# Side-chain preferences of an antibody Fv modelled against a DnaJ domain protein

A histidine sits on a loop within an otherwise helical site on the target, a heat shock protein DnaJ domain protein from Pseudobacteroides. The site also includes lysines, acidic residues and hydrophobic side chains.

Target sequence, possibly a single domain of the protein: MGNEELNLMLEKLTKLRDQLVKLNEKTGALDRARGMREEILKVGWKGIMEKYHPDVNTQDPAANELFKMYKFVYEDMKKKMMDM

Starting Fv: VH: EVKLHQSGAELVNPGASVKISCKAPGYIQTGYFIEWVKQRPGHGLEWIGEIFLPSRSINYNEKFKDKATFTADTSSNTAYMQLSSLTSDDSAVYYCAKSNSMYWGQGTTVTVSS VL: DIELTQSPSSMYASLGERVTITCKASQDIGFGINWFQQKPGKSPKTLIYHLDELQDGVPSRFSGSGSGQDYSLIISSLEFEDMGIYYCLQNLKPPETFGGGTKLELK

The two are predicted to dock like this:
């Protein structure tokens, strides 16, 4: 097997791996968004604030990003309700 | 069982102000809403508004925005409601409640004398 | 404001009877309904929250159901300690609003 054939094979395998990683990341994000939507529907935005608001999670460096995700899901839910 | 402790009964003159306290247990470290509710015979129950601790964000019922003022001392887990310019219509039992009315205080009776 | 119409306003029931109290909302309130009990001279005690979740320490004979605008509190088998006034509360949309109450008395 020549160096050119080996390089082409490695390029193909790298591309396939990248596609699989992207698919897995998208699937995980969709599952998280669905779970967040279900939680918001059950406990309401006030329940989300009580649990995840950054002011009650000041020592968790990920708290701001998690709350932003909940807020994004909540705003998307409101937008879709308006389009119905 | 989570219990909220309110300050004691108040007998006050018309035109005065009163400040009611509502203390949550010290072991609660998560964020929560403290809500205030008025109860009178013949008028049912009325939601006055809420305050989110520790940020102190407030949402008043429009009916009470010129009557009630919410404050808080987050270091002691205590919320306060001040009622101003008291009249006989303000005579009632006032409750605080926590976490979307899942837990209630014992009530504070305010009596406005004539 | 979302109005809650509670019925009946009062009722008599026998021990062991199945009791149903209804709460009709002026619009869809989803899961945003609580039920609480108040005995004379006592503070409210929440029985059901988020439509159908049983509060800690509340007997399993209490249940909540409903959807849209029509909601019920059910006591499967009435006990002596269940006397009091029952209220529904909507907490989906501010201002939060209450039903007018149902006084439950033993026959």
């Amino acid at each position: 097997m020549g160096n050119e054939e080996l390089n082409l094979m490695l390029e193909k395998l790298t591309k396939l791996r990248d596609q699989l990683v992207k698919l897995n990341e998208k699937t995980g994000a969709l599952d998280r968004a669905r779970g967040m939507r279900e939680e918001i529907l059950k406990v309401g935005w006030k329940g989300i604030m009580e649990k995840y608001h950054p002011d009650v999670n000041t020592q968790d460096p990920a708290a701001n990003e998690l709350f932003k995700m909940y807020k994004f899901v909540y705003e998307d839910m409101k937008k879709k309700m308006m389009d119905m | 069982e989570v219990k909220l402790h309110q300050s004691g009964a108040e007998l006050v003159n018309p035109g005065a102000s009163v400040k009611i306290s509502c203390k949550a247990p010290g072991y609660i470290q998560t964020g929560y809403f403290i809500e205030w509710v008025k109860q009178r015979p013949g008028h049912g129950l009325e939601w006055i508004g809420e305050i989110f601790l520790p940020s102190r964000s407030i949402n008043y019922n429009e009916k009470f925005k010129d009557k009630a003022t919410f404050t808080a001392d987050t270091s002691s887990n205590t919320a306060y409601m001040q009622l101003s310019s008291l009249t006989s219509d303000d005579s009632a039992v006032y409750y605080c409640a926590k976490s979307n009315s899942m837990y209630w205080g014992q009530g504070t009776t305010v009596t406005v004398s004539s | 404001d979302i109005e809650l119409t509670q019925s009946p306003s009062s009722m008599y029931a026998s021990l062991g009877e199945r009791v149903t109290i209804t709460c009709k909302a002026s619009q869809d309130i989803g899961f945003g309904i609580n039920w609480f009990q108040q005995k004379p001279g006592k503070s409210p005690k929440t029985l059901i929250y988020h439509l159908d979740e049983l509060q800690d320490g509340v007997p399993s004979r209490f249940s909540g159901s409903g959807s849209g605008q029509d909601y019920s509190l059910i006591i499967s088998s009435l006990e002596f300690e269940d006397m009091g006034i029952y209220y529904c509360l909507q907490n989906l949309k501010p201002p939060e609003t209450f039903g007018g109450g149902t006084k439950l008395e033993l026959k």

Binding was never measured, and all structures and outcomes described here were computed predictions. Binder residues are labelled VH or VL and numbered sequentially along each chain. Each mutant was made from, and compared with, the best design up to that point, called the parent. The first parent, the starting Fv, could not be placed reliably on the target.

## Mutant 1

VL His50→Asp + VL Glu96→His made for a worse predicted binder. The substitutions added an acid to CDR-L2 and removed one from CDR-L3. Neither parent nor mutant had a dependable pose, so contacts could not explain the decline.

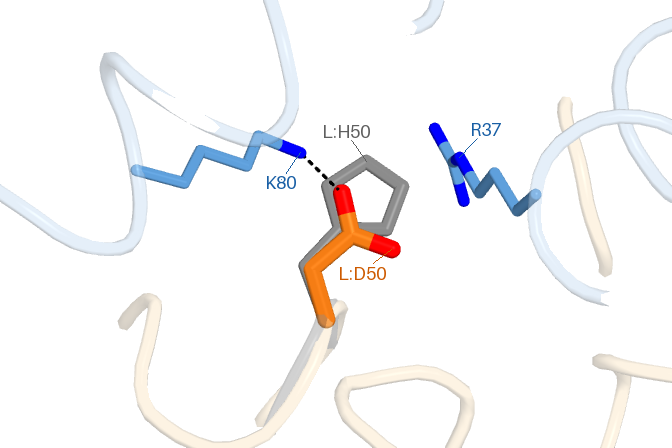
VL His50→Asp with target Arg37 and Lys80, the parent laid onto the mutant's pose (in close-ups, old side chains are gray, new ones orange and target residues blue). Only one of the repeated predictions is pictured each time, with dashes for its possible hydrogen bonds; some don't hold up in repeat predictions, and the text doesn't count them.

## Mutant 2

With VH Tyr32→Lys + VH Pro54→Val + VH Ser55→Ala, the Fv was predicted to bind better. A credible pose emerged in which VH Lys32, in CDR-H1, lay against target Glu50 and formed a salt bridge with it. In CDR-H2, VH Val54 rested on target Asp55, while VH Ala55 grazed target His53 and Asp55. Charge pairing plausibly helped, although the substitutions were not separated here. This mutant became the parent.

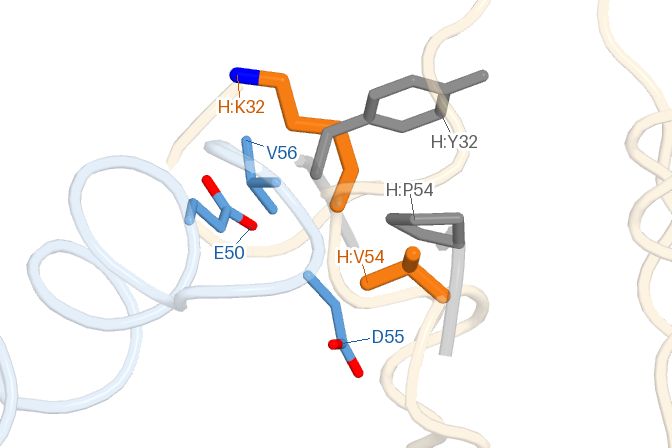
VH Pro54→Val + VH Tyr32→Lys with target Glu50, Asp55 and Val56.

## Mutant 3

The VL Phe31→Glu mutant was dropped for weaker predicted binding. The CDR-L1 phenylalanine had covered target Leu41 and Lys42. Glutamate stayed against the lysine and formed a salt bridge with it but lost the leucine, suggesting that a charge pair could not replace the ring's hydrophobic contact.

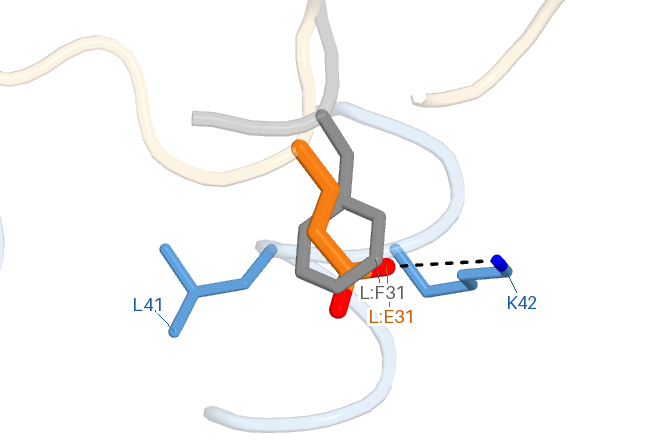
VL Phe31→Glu with target Leu41 and Lys42.

## Mutant 4

After VH Lys32→Ser, the modelled Fv held the target more loosely than the parent did. Short and uncharged, serine only brushed target Glu50 and lost the salt bridge. This single substitution supported a contribution from the lysine, probably through its reach and charge.

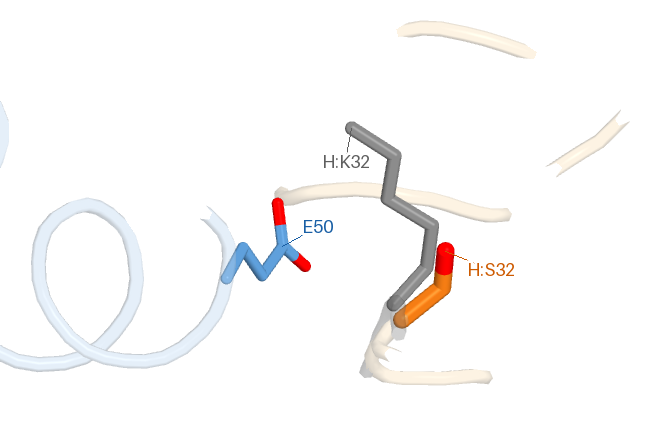
VH Lys32→Ser with target Glu50.

## Mutant 5

In the VH Phe52→Leu + VL His50→Tyr + VL Asp52→Ser mutant, predicted recognition was poorer than in the parent. VH Phe52 had packed against target Met49, Glu50 and His53. In CDR-L2, VL His50 had contacted target Val43 and made a backbone hydrogen bond to target Lys42, which also formed a salt bridge with VL Asp52. The mutant had no reliable pose, and the costly substitution could not be identified.

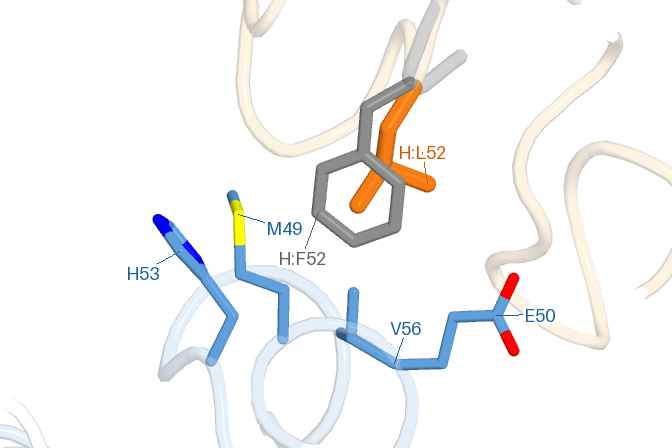
VH Phe52→Leu with target Met49, Glu50, His53 and Val56.

## Mutant 6

For VH Phe33→Leu + VH Glu35→Thr, the computed binding outlook was strongly negative. In CDR-H1, VH Phe33 had lain across target Lys46, Met49 and Glu50, with a backbone hydrogen bond to the last, and VH Glu35 had formed a salt bridge with target Lys46. The pose became uncertain, perhaps because that lysine lost an aromatic neighbour and a countercharge together.

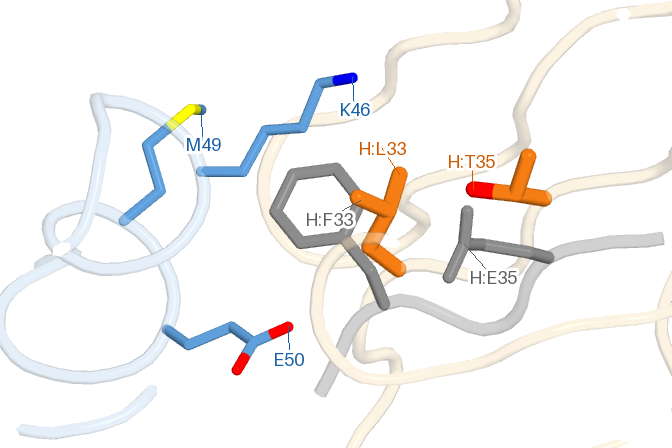
VH Phe33→Leu + VH Glu35→Thr with target Lys46, Met49 and Glu50.

## Mutant 7

VH Gly31→Ser + VH Lys32→Arg + VH Phe33→Tyr + VH Glu50→Asp gave a worse predicted binder. In the parent, VH residues 31 to 33 had gathered around target Glu50, while VH Glu50, in CDR-H2, had packed against target Lys46 and paired with its charge. Each substitution was chemically conservative, yet together they left no trustworthy pose from which to assign the loss.

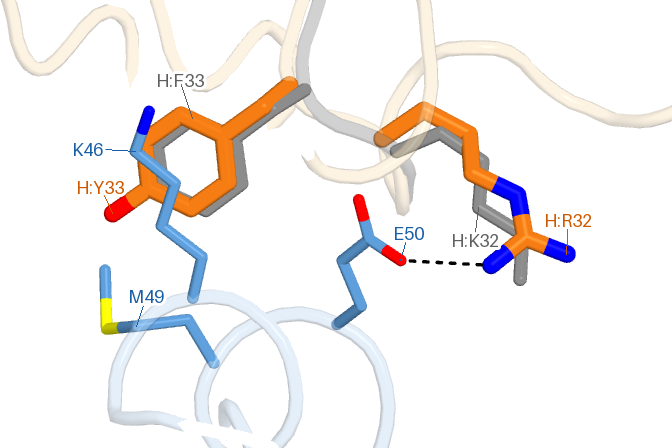
VH Phe33→Tyr + VH Lys32→Arg with target Lys46, Met49 and Glu50.

## Mutant 8

With VH Gly31→Ser + VH Glu35→Asp + VH Ala55→Ser + VH Asn100→Arg, the Fv was expected to bind far worse. VH Asn100, in CDR-H3, had lightly touched target Val43 and Lys46. Arginine there may have repelled that lysine, and the shorter acid at VH 35 may have failed to reach it. Without a dependable pose, both explanations remained conjecture.

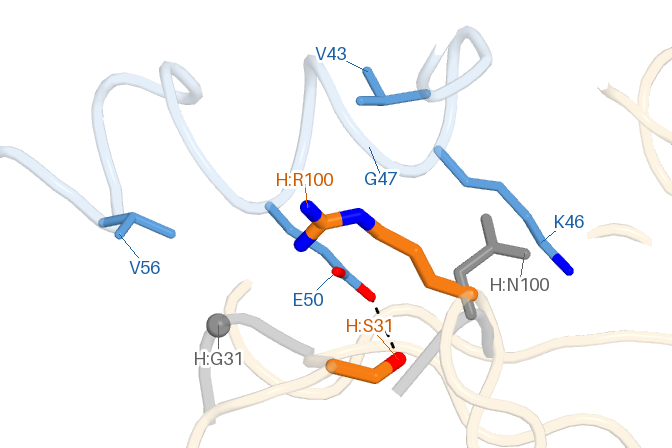
VH Asn100→Arg + VH Gly31→Ser with target Val43, Lys46, Gly47, Glu50 and Val56.

## Mutant 9

The VH Ile28→Asp + VL Gly30→Tyr mutant was kept as the new parent for its better predicted binding. VL Gly30 had made no lasting contact, whereas tyrosine reached from CDR-L1 onto target Leu41 and Met81. VH Asn100 also settled against target Lys46. VH 28 had no stable contact before or after, so the added hydrophobic packing was the likelier cause, though it was not tested alone.

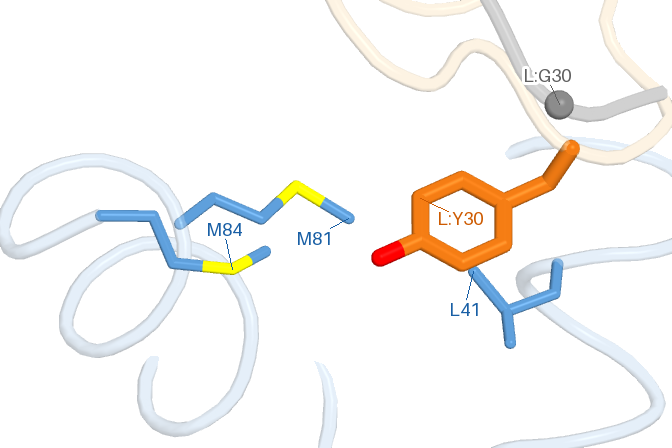
VL Gly30→Tyr with target Leu41, Met81 and Met84.

## Mutant 10

After VH Glu50→Asp, the Fv was predicted to hold the target more tightly than the parent did. The shorter acid kept the salt bridge to target Lys46 but no longer packed against it. VH Asn100 lost its hydrogen bond and packing with that lysine, and VL Glu53 its packing with target Lys42. These losses did not explain the gain. The substitution, previously part of mutant 7, was now carried forward.

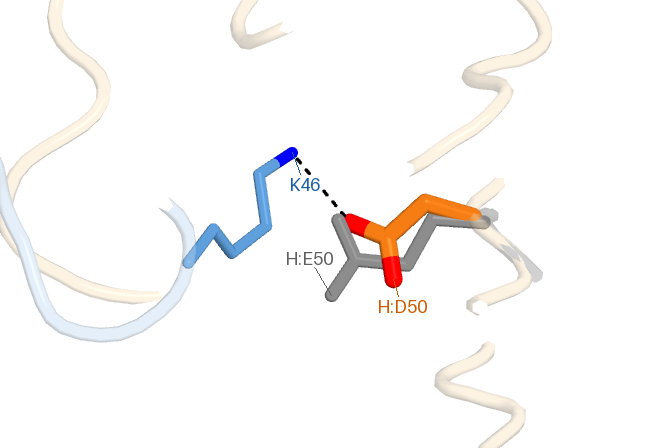
VH Glu50→Asp with target Lys46.

## Mutant 11

In the VH Phe33→Pro + VH Phe52→Leu + VL Gly32→Ser mutant, modelled recognition was far poorer than in the parent. The rings over target Met49 and Glu50 were gone, and no reliable pose remained. Their removal seemed the likelier cause, since VL Gly32 had only skimmed target Leu41.

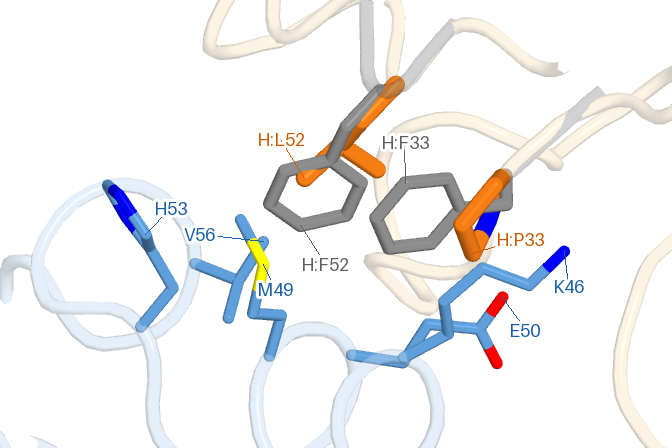
VH Phe33→Pro + VH Phe52→Leu, laid onto the parent's pose, with target Lys46, Met49, Glu50, His53 and Val56.

## Mutant 12

The predicted effect of VL Phe31→Tyr on binding was sharply negative. Unlike phenylalanine, tyrosine kept no steady contact with target Leu41 or Lys42, possibly because its hydroxyl was hard to accommodate. Gains elsewhere did not compensate: VL Tyr30 packed against target Met81, and VL His50 hydrogen-bonded to the backbone of target Lys42 and Val43.

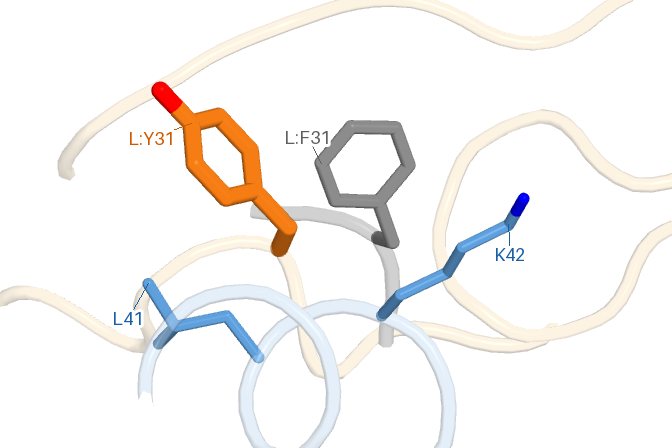
VL Phe31→Tyr with target Leu41 and Lys42.

## Mutant 13

VH Leu53→Pro + VH Asn100→Gln + VL Leu92→Phe + VL Lys93→Gln made for a better predicted binder. One methylene longer than asparagine, VH Gln100 turned glancing contacts into a hydrogen bond to the backbone of target Val43 and packing against target Lys46. In CDR-L3, VL Leu92 had grazed target Leu41, whereas phenylalanine lay on target Met81, a commonly favorable ring–methionine pairing. VL Glu53 regained its packing with target Lys42, while VH 53 and VL 93 still made no lasting contact. No substitution could be credited alone, and all were carried forward.

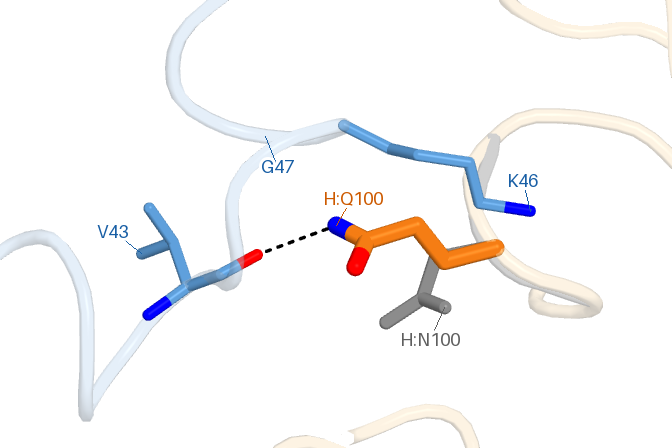
VH Asn100→Gln with target Val43, Lys46 and Gly47.

## Mutant 14

With VH Ser57→Leu, the Fv was predicted to bind about equally well. Either side chain at this CDR-H2 position only brushed target Met49, so the added hydrophobic bulk apparently found little to bury. The parent was retained.

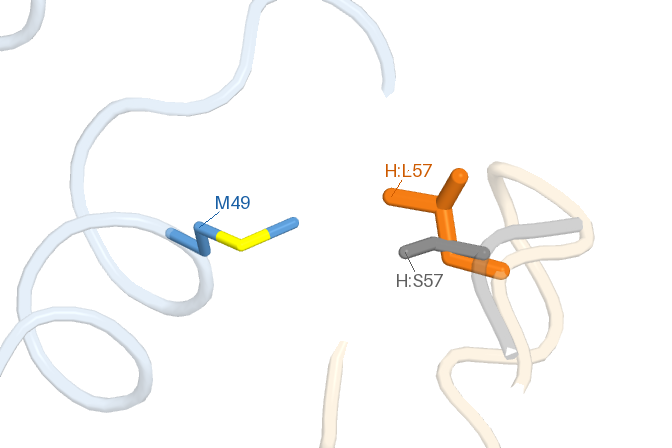
VH Ser57→Leu with target Met49.

## Mutant 15

The VH Gly31→Leu + VH Phe52→Asp + VH Ala55→Arg mutant was dropped for much weaker predicted binding. An acid replaced the ring beside target Glu50, inviting repulsion. Large side chains also replaced VH Gly31, near target Glu50 and Val56, and VH Ala55, by now packed against target His53. Charge or crowding could have contributed, but the pose was too uncertain to tell.

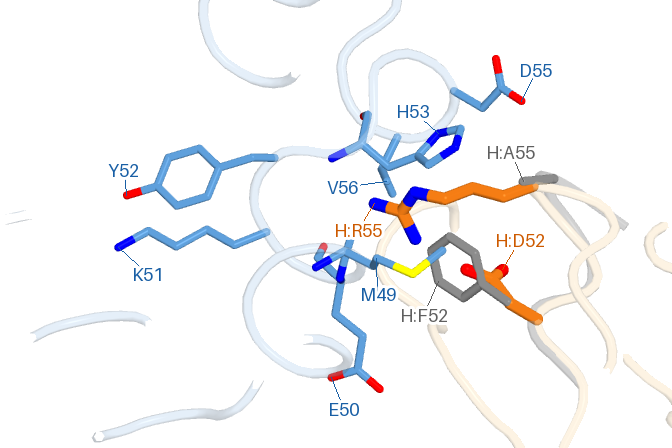
VH Ala55→Arg + VH Phe52→Asp, laid onto the parent's pose, with target Met49 to His53, Asp55 and Val56.

## Mutant 16

After VL Phe31→His, the computed hold on the target was looser than the parent's. Histidine kept contact with target Leu41 but not Lys42, which also lost its salt bridge to VL Asp52 and its packing with VL Glu53. VH Gln100 stopped packing against target Lys46. New contacts, from VL Tyr30 to target Met77 and VH Val54 to target Val56, did not compensate. Like glutamate and tyrosine, histidine may have been too polar for this position.

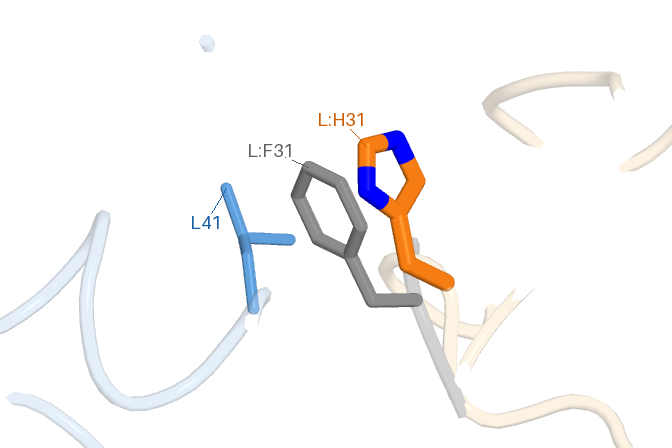
VL Phe31→His with target Leu41, the parent laid onto the mutant's pose.

## Mutant 17

In the VH Phe52→Val + VL Glu53→Phe mutant, predicted recognition fell far below the parent's. Valine was probably too small to span target Met49, Glu50 and His53, and phenylalanine could not reproduce the salt bridge from VL Glu53 to target Lys42. No credible pose remained, and the two effects were not separated.

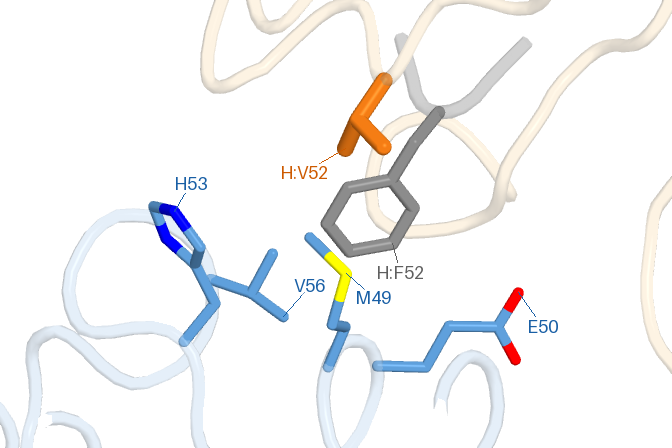
VH Phe52→Val with target Met49, Glu50, His53 and Val56.

## Mutant 18

For VH Phe33→Pro + VH Asp50→Pro + VH Val54→Tyr, the modelled binding outlook was strongly negative. The prolines removed a ring and an acid that had engaged target Lys46, and may also have distorted the backbone. Tyrosine added bulk where valine had met target Asp55. The Fv could not be placed reliably, leaving each substitution's share unresolved.

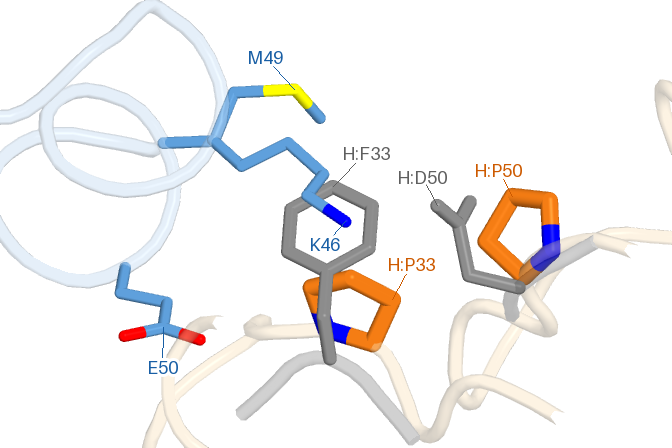
VH Phe33→Pro + VH Asp50→Pro, laid onto the parent's pose, with target Lys46, Met49 and Glu50.

## The best design and what the target favored

Mutant 13, which inherited the substitutions of mutants 2, 9 and 10, was the best design. It was predicted to bind far better than the starting Fv, with moderate confidence in its interface.

Final Fv: VH: EVKLHQSGAELVNPGASVKISCKAPGYDQTGKFIEWVKQRPGHGLEWIGDIFPVARSINYNEKFKDKATFTADTSSNTAYMQLSSLTSDDSAVYYCAKSQSMYWGQGTTVTVSS VL: DIELTQSPSSMYASLGERVTITCKASQDIYFGINWFQQKPGKSPKTLIYHLDELQDGVPSRFSGSGSGQDYSLIISSLEFEDMGIYYCLQNFQPPETFGGGTKLELK

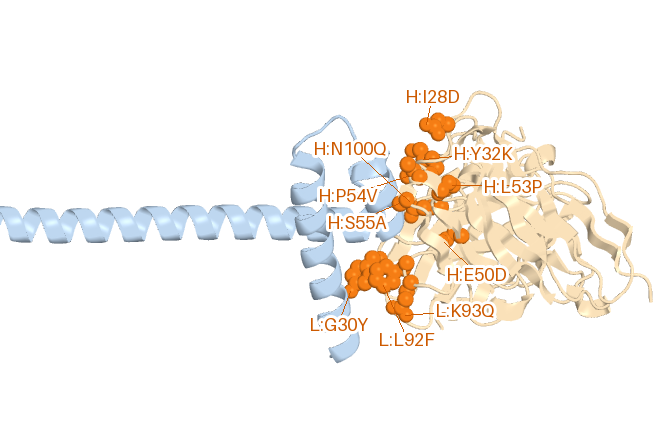
The final complex, with the target pale blue, the binder pale orange and side chains that differ from the start as orange spheres.

The predictions favored acids around the target's lysines. Target Lys46 paired with VH Glu35, VH Asp50 and VL Glu96, and target Lys42 with VL Asp52 and VL Glu53. VH Gln100 and VL His50 added hydrogen bonds nearby. Opposite target Glu50, lysine was preferred to serine at VH 32, although the final model retained its packing without the salt bridge.

They also favored aromatic cover: VH Phe33 and Phe52 around target Met49 and Glu50, VL Phe31 across target Leu41 and Lys42, and VL Tyr30 and Phe92 on target Met81. The compact VH Val54 and Ala55 met target Asp55 and His53, respectively.

The predictions argued against more polar residues at VL 31, even tyrosine. They also disfavored every mutant that replaced VH Phe33 or Phe52 or removed an acid facing the lysines, although those substitutions were only tried in combination with others.